# Mutating a minibinder against a minor capsid protein

The target was a minor capsid protein, possibly a single domain of it: MAFAILRHSKRGALMNNLMIHSCTYEAPATSDRDGNKTYGAPVELQRVRVVMELATVRNNEGEAKNDVGTLYYTPFVSSPQIIPEELARVTWQGKTYTIRKVYPCYTQGGEVVHHYEAALV

The starting design was a 74-residue minibinder: QERSIYRFMDFLFRVFKDSVRNKEISLTPEDVEDILEEFTYFFPFFFGGSGDPELTRIIRDFKRRFKEFVRREQ

Structure prediction before any mutation:
Amino acid sequence: MAFAILRHSKRGALMNNLMIHSCTYEAPATSDRDGNKTYGAPVELQRVRVVMELATVRNNEGEAKNDVGTLYYTPFVSSPQIIPEELARVTWQGKTYTIRKVYPCYTQGGEVVHHYEAALV
Amino acid sequence: QERSIYRFMDFLFRVFKDSVRNKEISLTPEDVEDILEEFTYFFPFFFGGSGDPELTRIIRDFKRRFKEFVRREQ
């Protein structure tokens, strides 16, 4: 806590200057009885980062070779508080993507997520 | 299985590289040191207790790699 308190005005601003993107997030579609698919209500995510480049394929964690980018969401910086979901829809700079896979990245001990990586296709 | 500290370091590198490539930030050497202190302050809280020799080495390697990247982009 002392780090955040003593350095809030200077170093907190630098970290926040990296998480500067906003995107529209819609929870995965559900089907009604007629087969119509409806995504969740749009949520404007703030203080996220969208990086558009081909992701490196990872053995046990990232298997698709055609990912076009990654959405980074950090629970202690990004808002509102959500948990990114596979098959959700993300709109970034006028283009719509689907989340293929979500990788929660944990602190030591496995209890706390320090960020999520959502692969975009 | 990869240790979570390496995934956190990869996250920081990828986000930072993207910001530099997009010319969203301009860094002095002092800014670089401040960013590194901010990034690494949380490593003991997230990834191990203070005094862990392996954690200390990992942080040192991260700082070296980060500074090398910044130098190459200037």

In the starting model, the binder's first helix lay across a hydrophobic patch formed by target Leu18, Met19 and Tyr72, with salt bridges to target Arg49, Glu53, Arg58 and Glu117. The second helix met target Phe3, Arg11, Leu14 and Leu18, and the loop after it reached target Thr107, Gln108 and His114.

All structures and binding changes here were computed, and none was measured in the lab. Each mutant was made from the incumbent, meaning the best design up to that point.

## The charged side of the first helix and the loop by target Arg11

Asp18Leu replaced a first-helix aspartate that formed a salt bridge with target Arg49 and rested against target Val51. Predicted binding deteriorated sharply versus the incumbent, and the starting design was kept. The mutant could not be placed on the target with confidence, so it offered no contacts to interpret. Leucine is similar to aspartate in shape but has no charge, which suggested that pairing with the arginine mattered more here than hydrophobic contact with the valine.

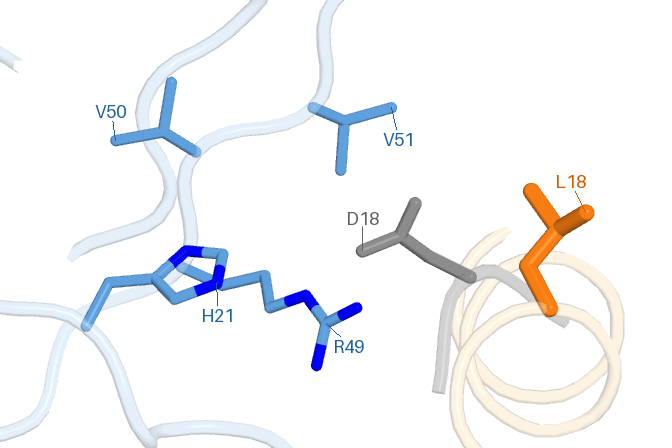
Binder Asp18Leu beside target His21, Arg49, Val50 and Val51, with the old side chain in gray, the new one in orange and target residues in blue. These views use one predicted model apiece and draw its polar contacts as dashes; a bond that most other predictions lack is treated as absent in the text.

Phe45Glu changed a residue in the loop after the second helix, where the phenylalanine had no consistent contact with the target. The outcome was a predicted gain in binding, and this mutant became the incumbent. Glu45 formed a salt bridge with target Arg11, lay against target Thr107 and made a backbone-to-backbone hydrogen bond with target Gln108.

The binder also shifted, bringing its Phe42 against target Lys10, Arg11 and Leu14. Binder Ile35 left target Leu14, and binder Ser4 and Phe46 lost hydrogen bonds to the target backbone. Giving the arginine an acidic partner probably helped, although that effect could not be separated from the repositioning.

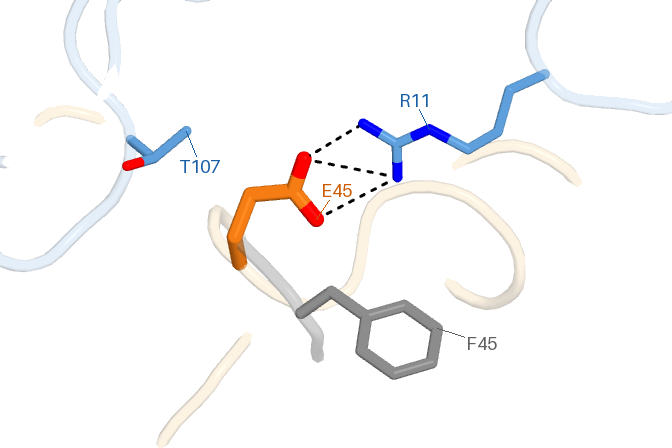
Binder Phe45Glu with target Arg11 and Thr107.

Arg14His altered a first-helix arginine that lay against target Arg58, placing like charges close together. After the mutation, the binder was predicted to bind as before, so the incumbent stayed. His14 remained against Arg58 and formed a hydrogen bond with it. Any relief of repulsion was apparently too small to matter, or was offset by losing the longer side chain.

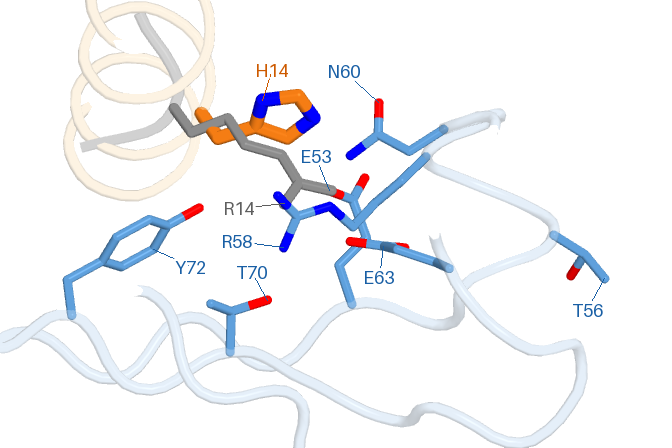
Binder Arg14His among target residues including Glu53, Arg58, Thr70 and Tyr72.

## The first helix beside target Leu18

Ser19Trp put the largest side chain in place of a first-helix serine that only grazed target Arg49. Had it been adopted, the target would have been held far more weakly, according to the prediction. No reliable bound arrangement emerged, and the mutation was dropped. One plausible reading was that the rigid indole ring could not fit between the helix and the target.

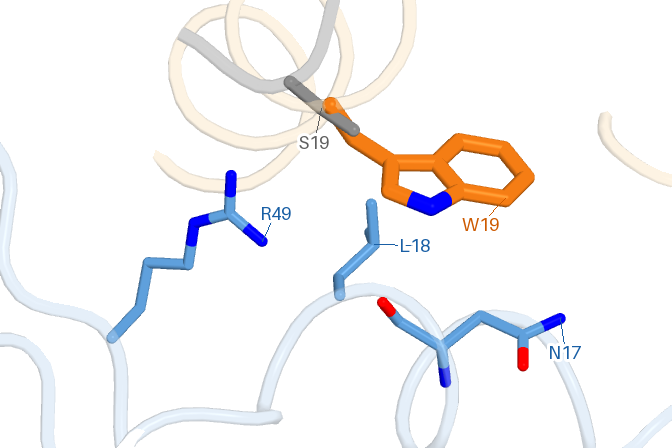
Binder Ser19Trp with target Asn17, Leu18 and Arg49.

Ser19Met replaced the same serine, with its marginal contact to target Arg49. Predicted binding improved over the incumbent, and the mutation was carried forward alongside Phe45Glu. The new methionine settled against target Leu18, while binder Phe42 lost contact with target Lys10. A slender, flexible hydrophobic chain could probably reach a surface that serine was too short for, without needing as much room as tryptophan.

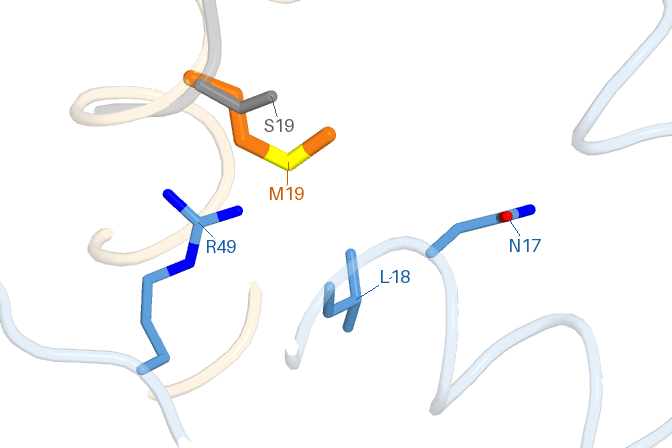
Binder Ser19Met with target Asn17, Leu18 and Arg49.

## The loop just past the second helix

Pro44Trp replaced a loop proline that made only glancing contact with target Arg11. The outcome was a predicted loss of binding, and the mutant was set aside. Trp44 found no lasting partner on the target. Binder Phe39 came off target Leu18, and the hydrogen bonds from binder Ser4 to target Gln108 and from the binder's Phe42 backbone to target Arg11 disappeared. New contacts with target Tyr106 and Gln108 evidently did not compensate. Such scattered changes suggested that the proline had been shaping the loop.

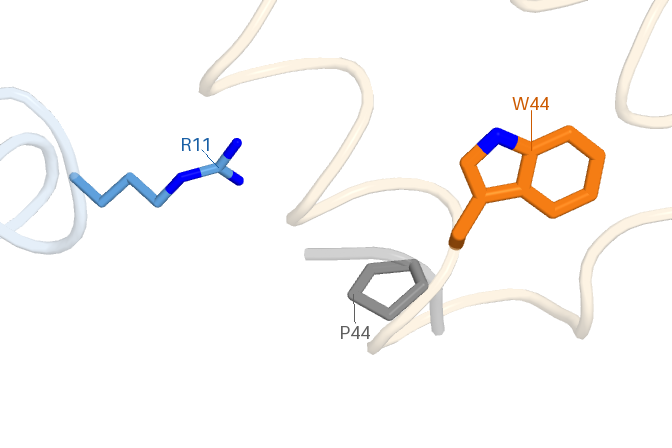
Binder Pro44Trp with target Arg11.

Pro44Leu put a smaller, aliphatic side chain at that position on the fringe of target Arg11. After this mutation, the binder was expected to bind more loosely, so proline stayed. Leu44 had no steady contact either, and the same contacts of binder Ser4, Phe39 and Phe42 were lost, despite additions such as a salt bridge from binder Glu30 to target Arg7. This pointed to the loss of proline's backbone restraint as a likelier cause than tryptophan's bulk.

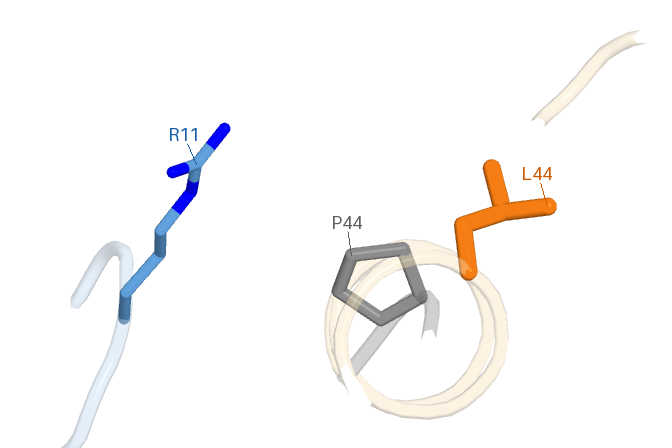
Binder Pro44Leu with target Arg11.

## The hydrophobic patch and its margins

Val15Ile enlarged a first-helix valine that sat against target Leu18, Arg49 and Tyr72. With isoleucine, the target was predicted to be held about equally tightly, and valine was retained. Ile15 touched the same residues, so the extra carbon seemed to be accommodated without reaching anything new.

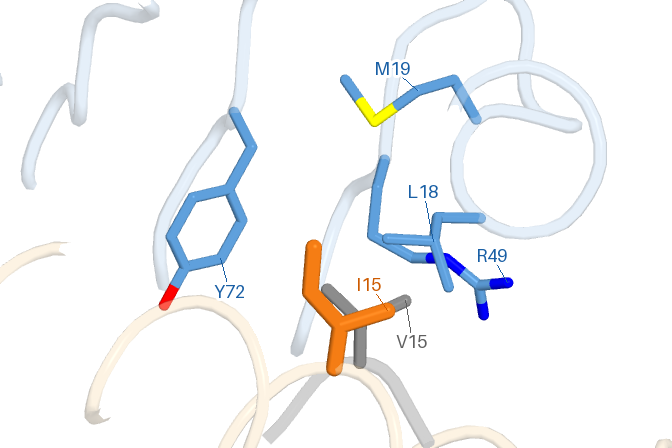
Binder Val15Ile with target Leu18, Met19, Arg49 and Tyr72.

Ile25Phe changed a residue in the loop between the first and second helices that leaned on target Ala2. Modelled binding held steady versus the incumbent, which was kept. Phe25 only brushed target Phe3 and Asn17. Contacts appeared elsewhere with target Ile20 and Lys10, but binder Arg14, Val15 and Met19 lost theirs with target Thr70, Tyr72 and Leu18, respectively. The gains and losses may have cancelled.

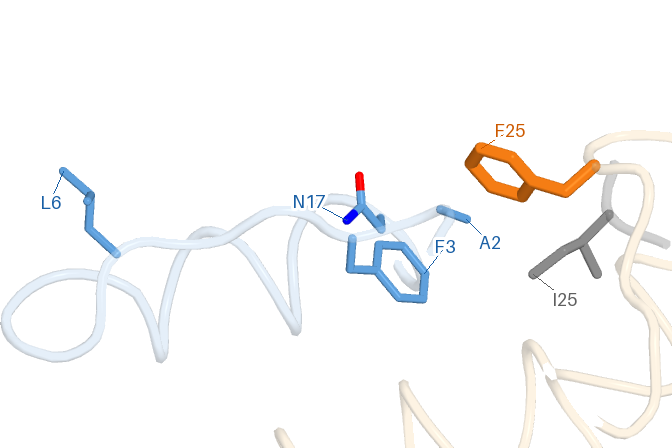
Binder Ile25Phe with target Ala2, Phe3, Leu6 and Asn17.

Asp10Trp replaced a first-helix aspartate that had paired with target Arg58 in the starting design but had no regular partner in the incumbent. The outcome was no real change in predicted binding, and the mutation was not taken up. Trp10 did not engage the target either, which probably explained why its large surface added nothing. Binder Ser4 lost its hydrogen bond to the backbone of target Gln108 at no evident cost.

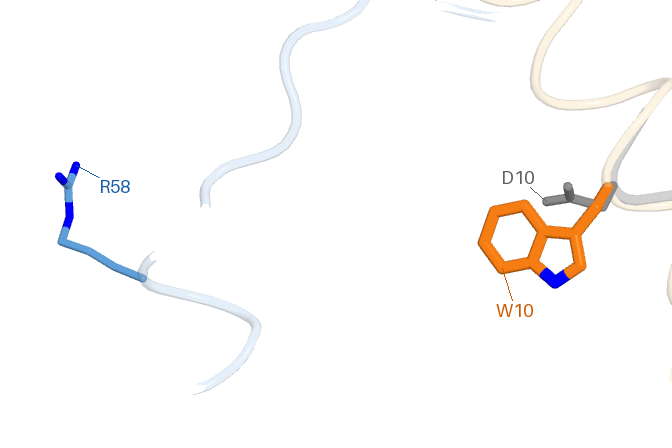
Binder Asp10Trp with target Arg58.

Glu38Asp shortened a second-helix glutamate that lay against target Leu6, Arg7 and Leu14 and hydrogen-bonded to the backbone of that arginine. Afterwards the binder was expected to bind much as before, and the incumbent stood. Asp38 kept only the contact with target Leu14, suggesting that glutamate's longer reach contributed little.

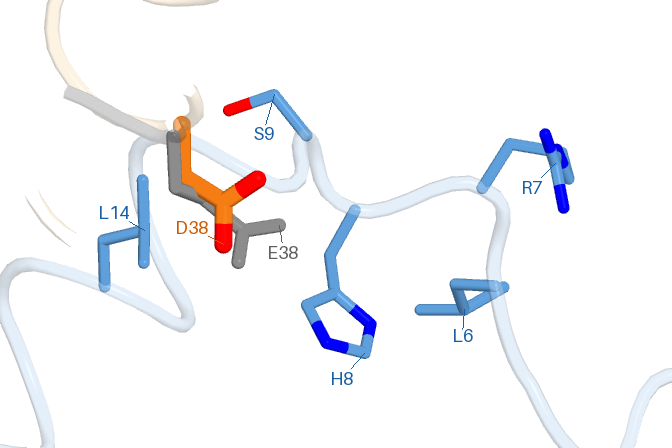
Binder Glu38Asp with target Leu6, Arg7, His8, Ser9 and Leu14.

Asp10His was another substitution of the first-helix aspartate that lacked a steady target contact. Had it been adopted, the predicted hold on the target would have been about the same, so it was left out. His10 made no steady contact, although binder Phe42 regained target Lys10. With aspartate, tryptophan and histidine faring alike, this position seemed to matter little to the interface.

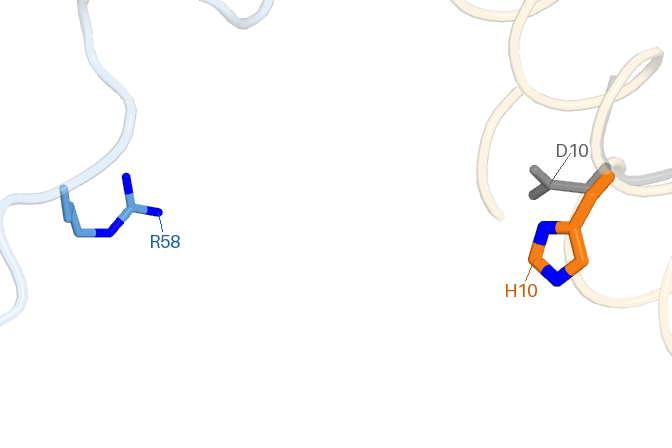
Binder Asp10His with target Arg58.

## The end of the second helix and its loop

Thr40Val exchanged a hydroxyl for a methyl group at a second-helix position with no persistent target contact. Computed binding stayed level with the incumbent, and threonine was kept. Val40 likewise did not engage the target, a likely reason for the neutral result. Nearby, binder Phe42 picked up target Lys10 and binder Phe43 lost target His114.

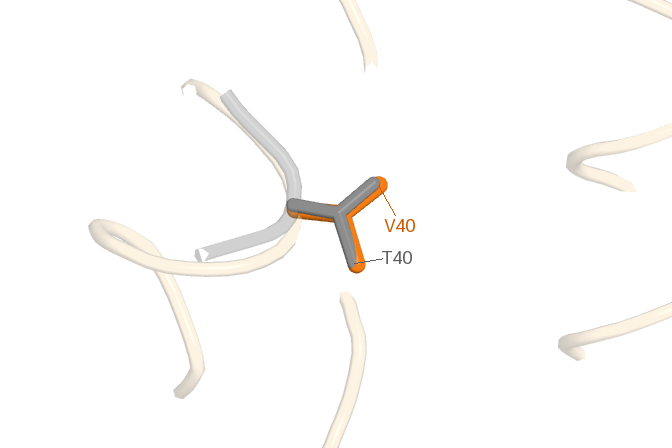
Binder Thr40Val, with no target residue near enough to be drawn.

Pro44Asn put a small polar residue in place of the loop proline that skimmed target Arg11. The outcome was a loss of predicted binding, and the incumbent remained. Asn44 formed no stable contact, and the binder shifted on the target. Binder Ser4 and Phe46 made new contacts, but binder Val15 left target Tyr72, binder Arg21 lost its salt bridge with target Glu53, and Ser4 lost its hydrogen bond to target Gln108. Aromatic, aliphatic and polar replacements had now all fared worse, consistent with proline's ring holding the backbone in a useful shape.

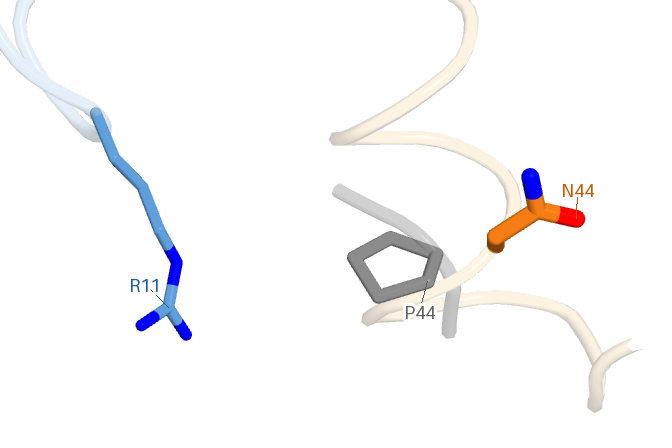
Binder Pro44Asn with target Arg11.

Phe43Gln replaced the neighbouring loop residue, whose ring nestled among target Arg11, Leu14, Met15 and His114. After the mutation, the binder was predicted to bind more loosely, so phenylalanine stayed. Gln43 retained only Arg11 from that group. Elsewhere, binder Phe11 gained target Met19 and binder Ser4 lost its bond to target Gln108. A polar amide was probably a poor substitute for an aromatic ring against leucine and methionine.

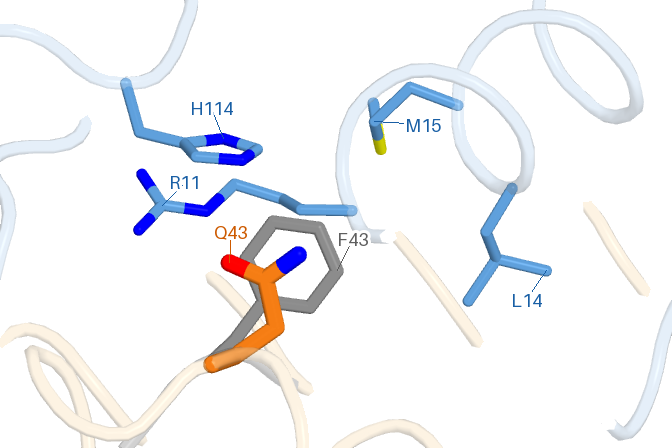
Binder Phe43Gln with target Arg11, Leu14, Met15 and His114.

## Around target Leu18 and Gln108

Phe16Trp enlarged a first-helix aromatic residue that rested on target Leu18. With tryptophan there, the target was expected to be held about as tightly, and the mutation was not carried forward. Trp16 kept that contact and binder Phe42 gained target Lys10, but binder Met19 came off target Leu18 and binder Phe43 off target His114. The larger ring appeared to redistribute the packing without improving it.

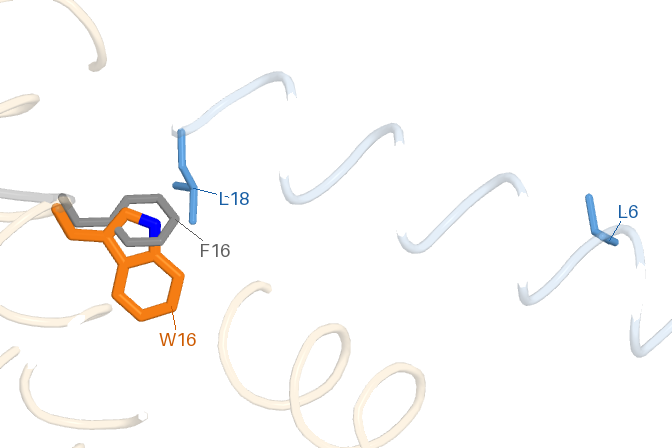
Binder Phe16Trp with target Leu6 and Leu18.

Gly48Leu added a side chain in the loop after the second helix, where glycine lightly touched target Gln108. Predicted binding improved over the incumbent, and the mutant took its place. Leu48 itself still only grazed Gln108. Binder Phe46 gained contact with target Tyr106, while binder Glu45 lost its backbone hydrogen bond with target Gln108. These contacts did not clearly explain the gain, although replacing a flexible glycine may have steadied the loop.

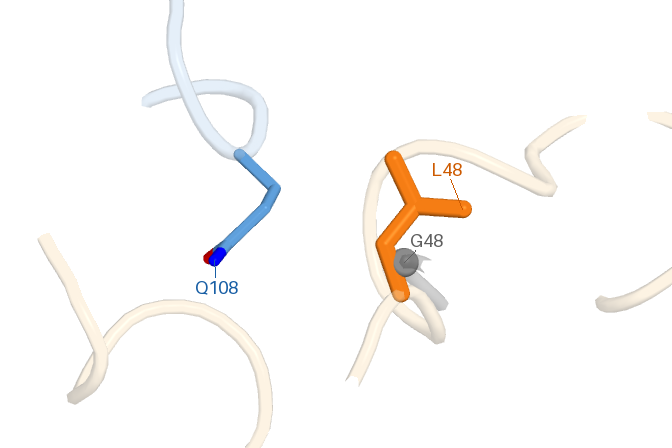
Binder Gly48Leu with target Gln108.

## The whole interface

The best design overall combined Phe45Glu, Ser19Met and Gly48Leu: QERSIYRFMDFLFRVFKDMVRNKEISLTPEDVEDILEEFTYFFPEFFLGSGDPELTRIIRDFKRRFKEFVRREQ

Its interface was modelled with confidence, and its predicted binding was far better than that of the starting design.

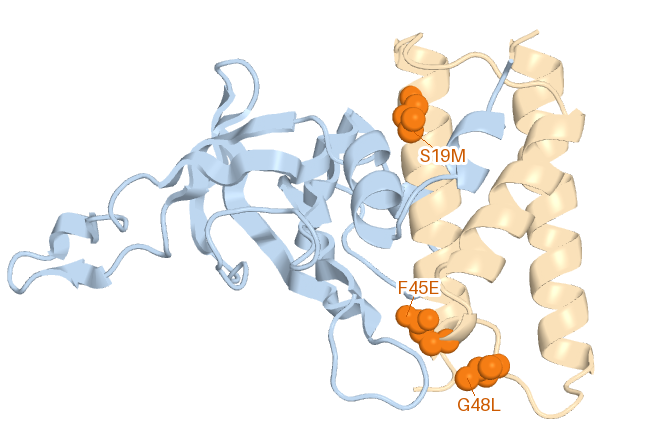
The whole final complex, with the target in pale blue, the binder in pale orange and the side chains introduced by Ser19Met, Phe45Glu and Gly48Leu as orange spheres.

Along the first helix, the predictions favored a hydrophobic face bordered by complementary charges. Binder Phe11, Val15, Phe16 and Met19, joined by Phe39 from the second helix, gathered around target Leu18. Binder position 19 did best with a flexible hydrophobic chain, while larger residues at 15 and 16 brought no benefit. At the border, binder Asp18 and Glu24 paired with target Arg49, binder Lys17 and Arg21 with target Glu53, and binder Arg7 with target Glu117. Of these charged residues only Asp18 was mutated, and the acid was strongly preferred to leucine.

The other main contact region ran from binder Phe42 through the following loop, against target Arg11, Leu14, Met15, His114 and the stretch from Cys105 to Gln108. Binder Phe42 and Phe46 packed broadly there but were never varied. The predictions favored an aromatic ring at binder position 43, proline at 44, an acid at 45 within reach of target Arg11, and leucine over glycine at 48. They were indifferent to the substitutions tried at binder positions 10, 14, 25, 38 and 40. They argued against trading the charge at 18 for a hydrophobic side chain, placing tryptophan at 19, making 43 polar, or replacing the proline at 44, even though it scarcely touched the target.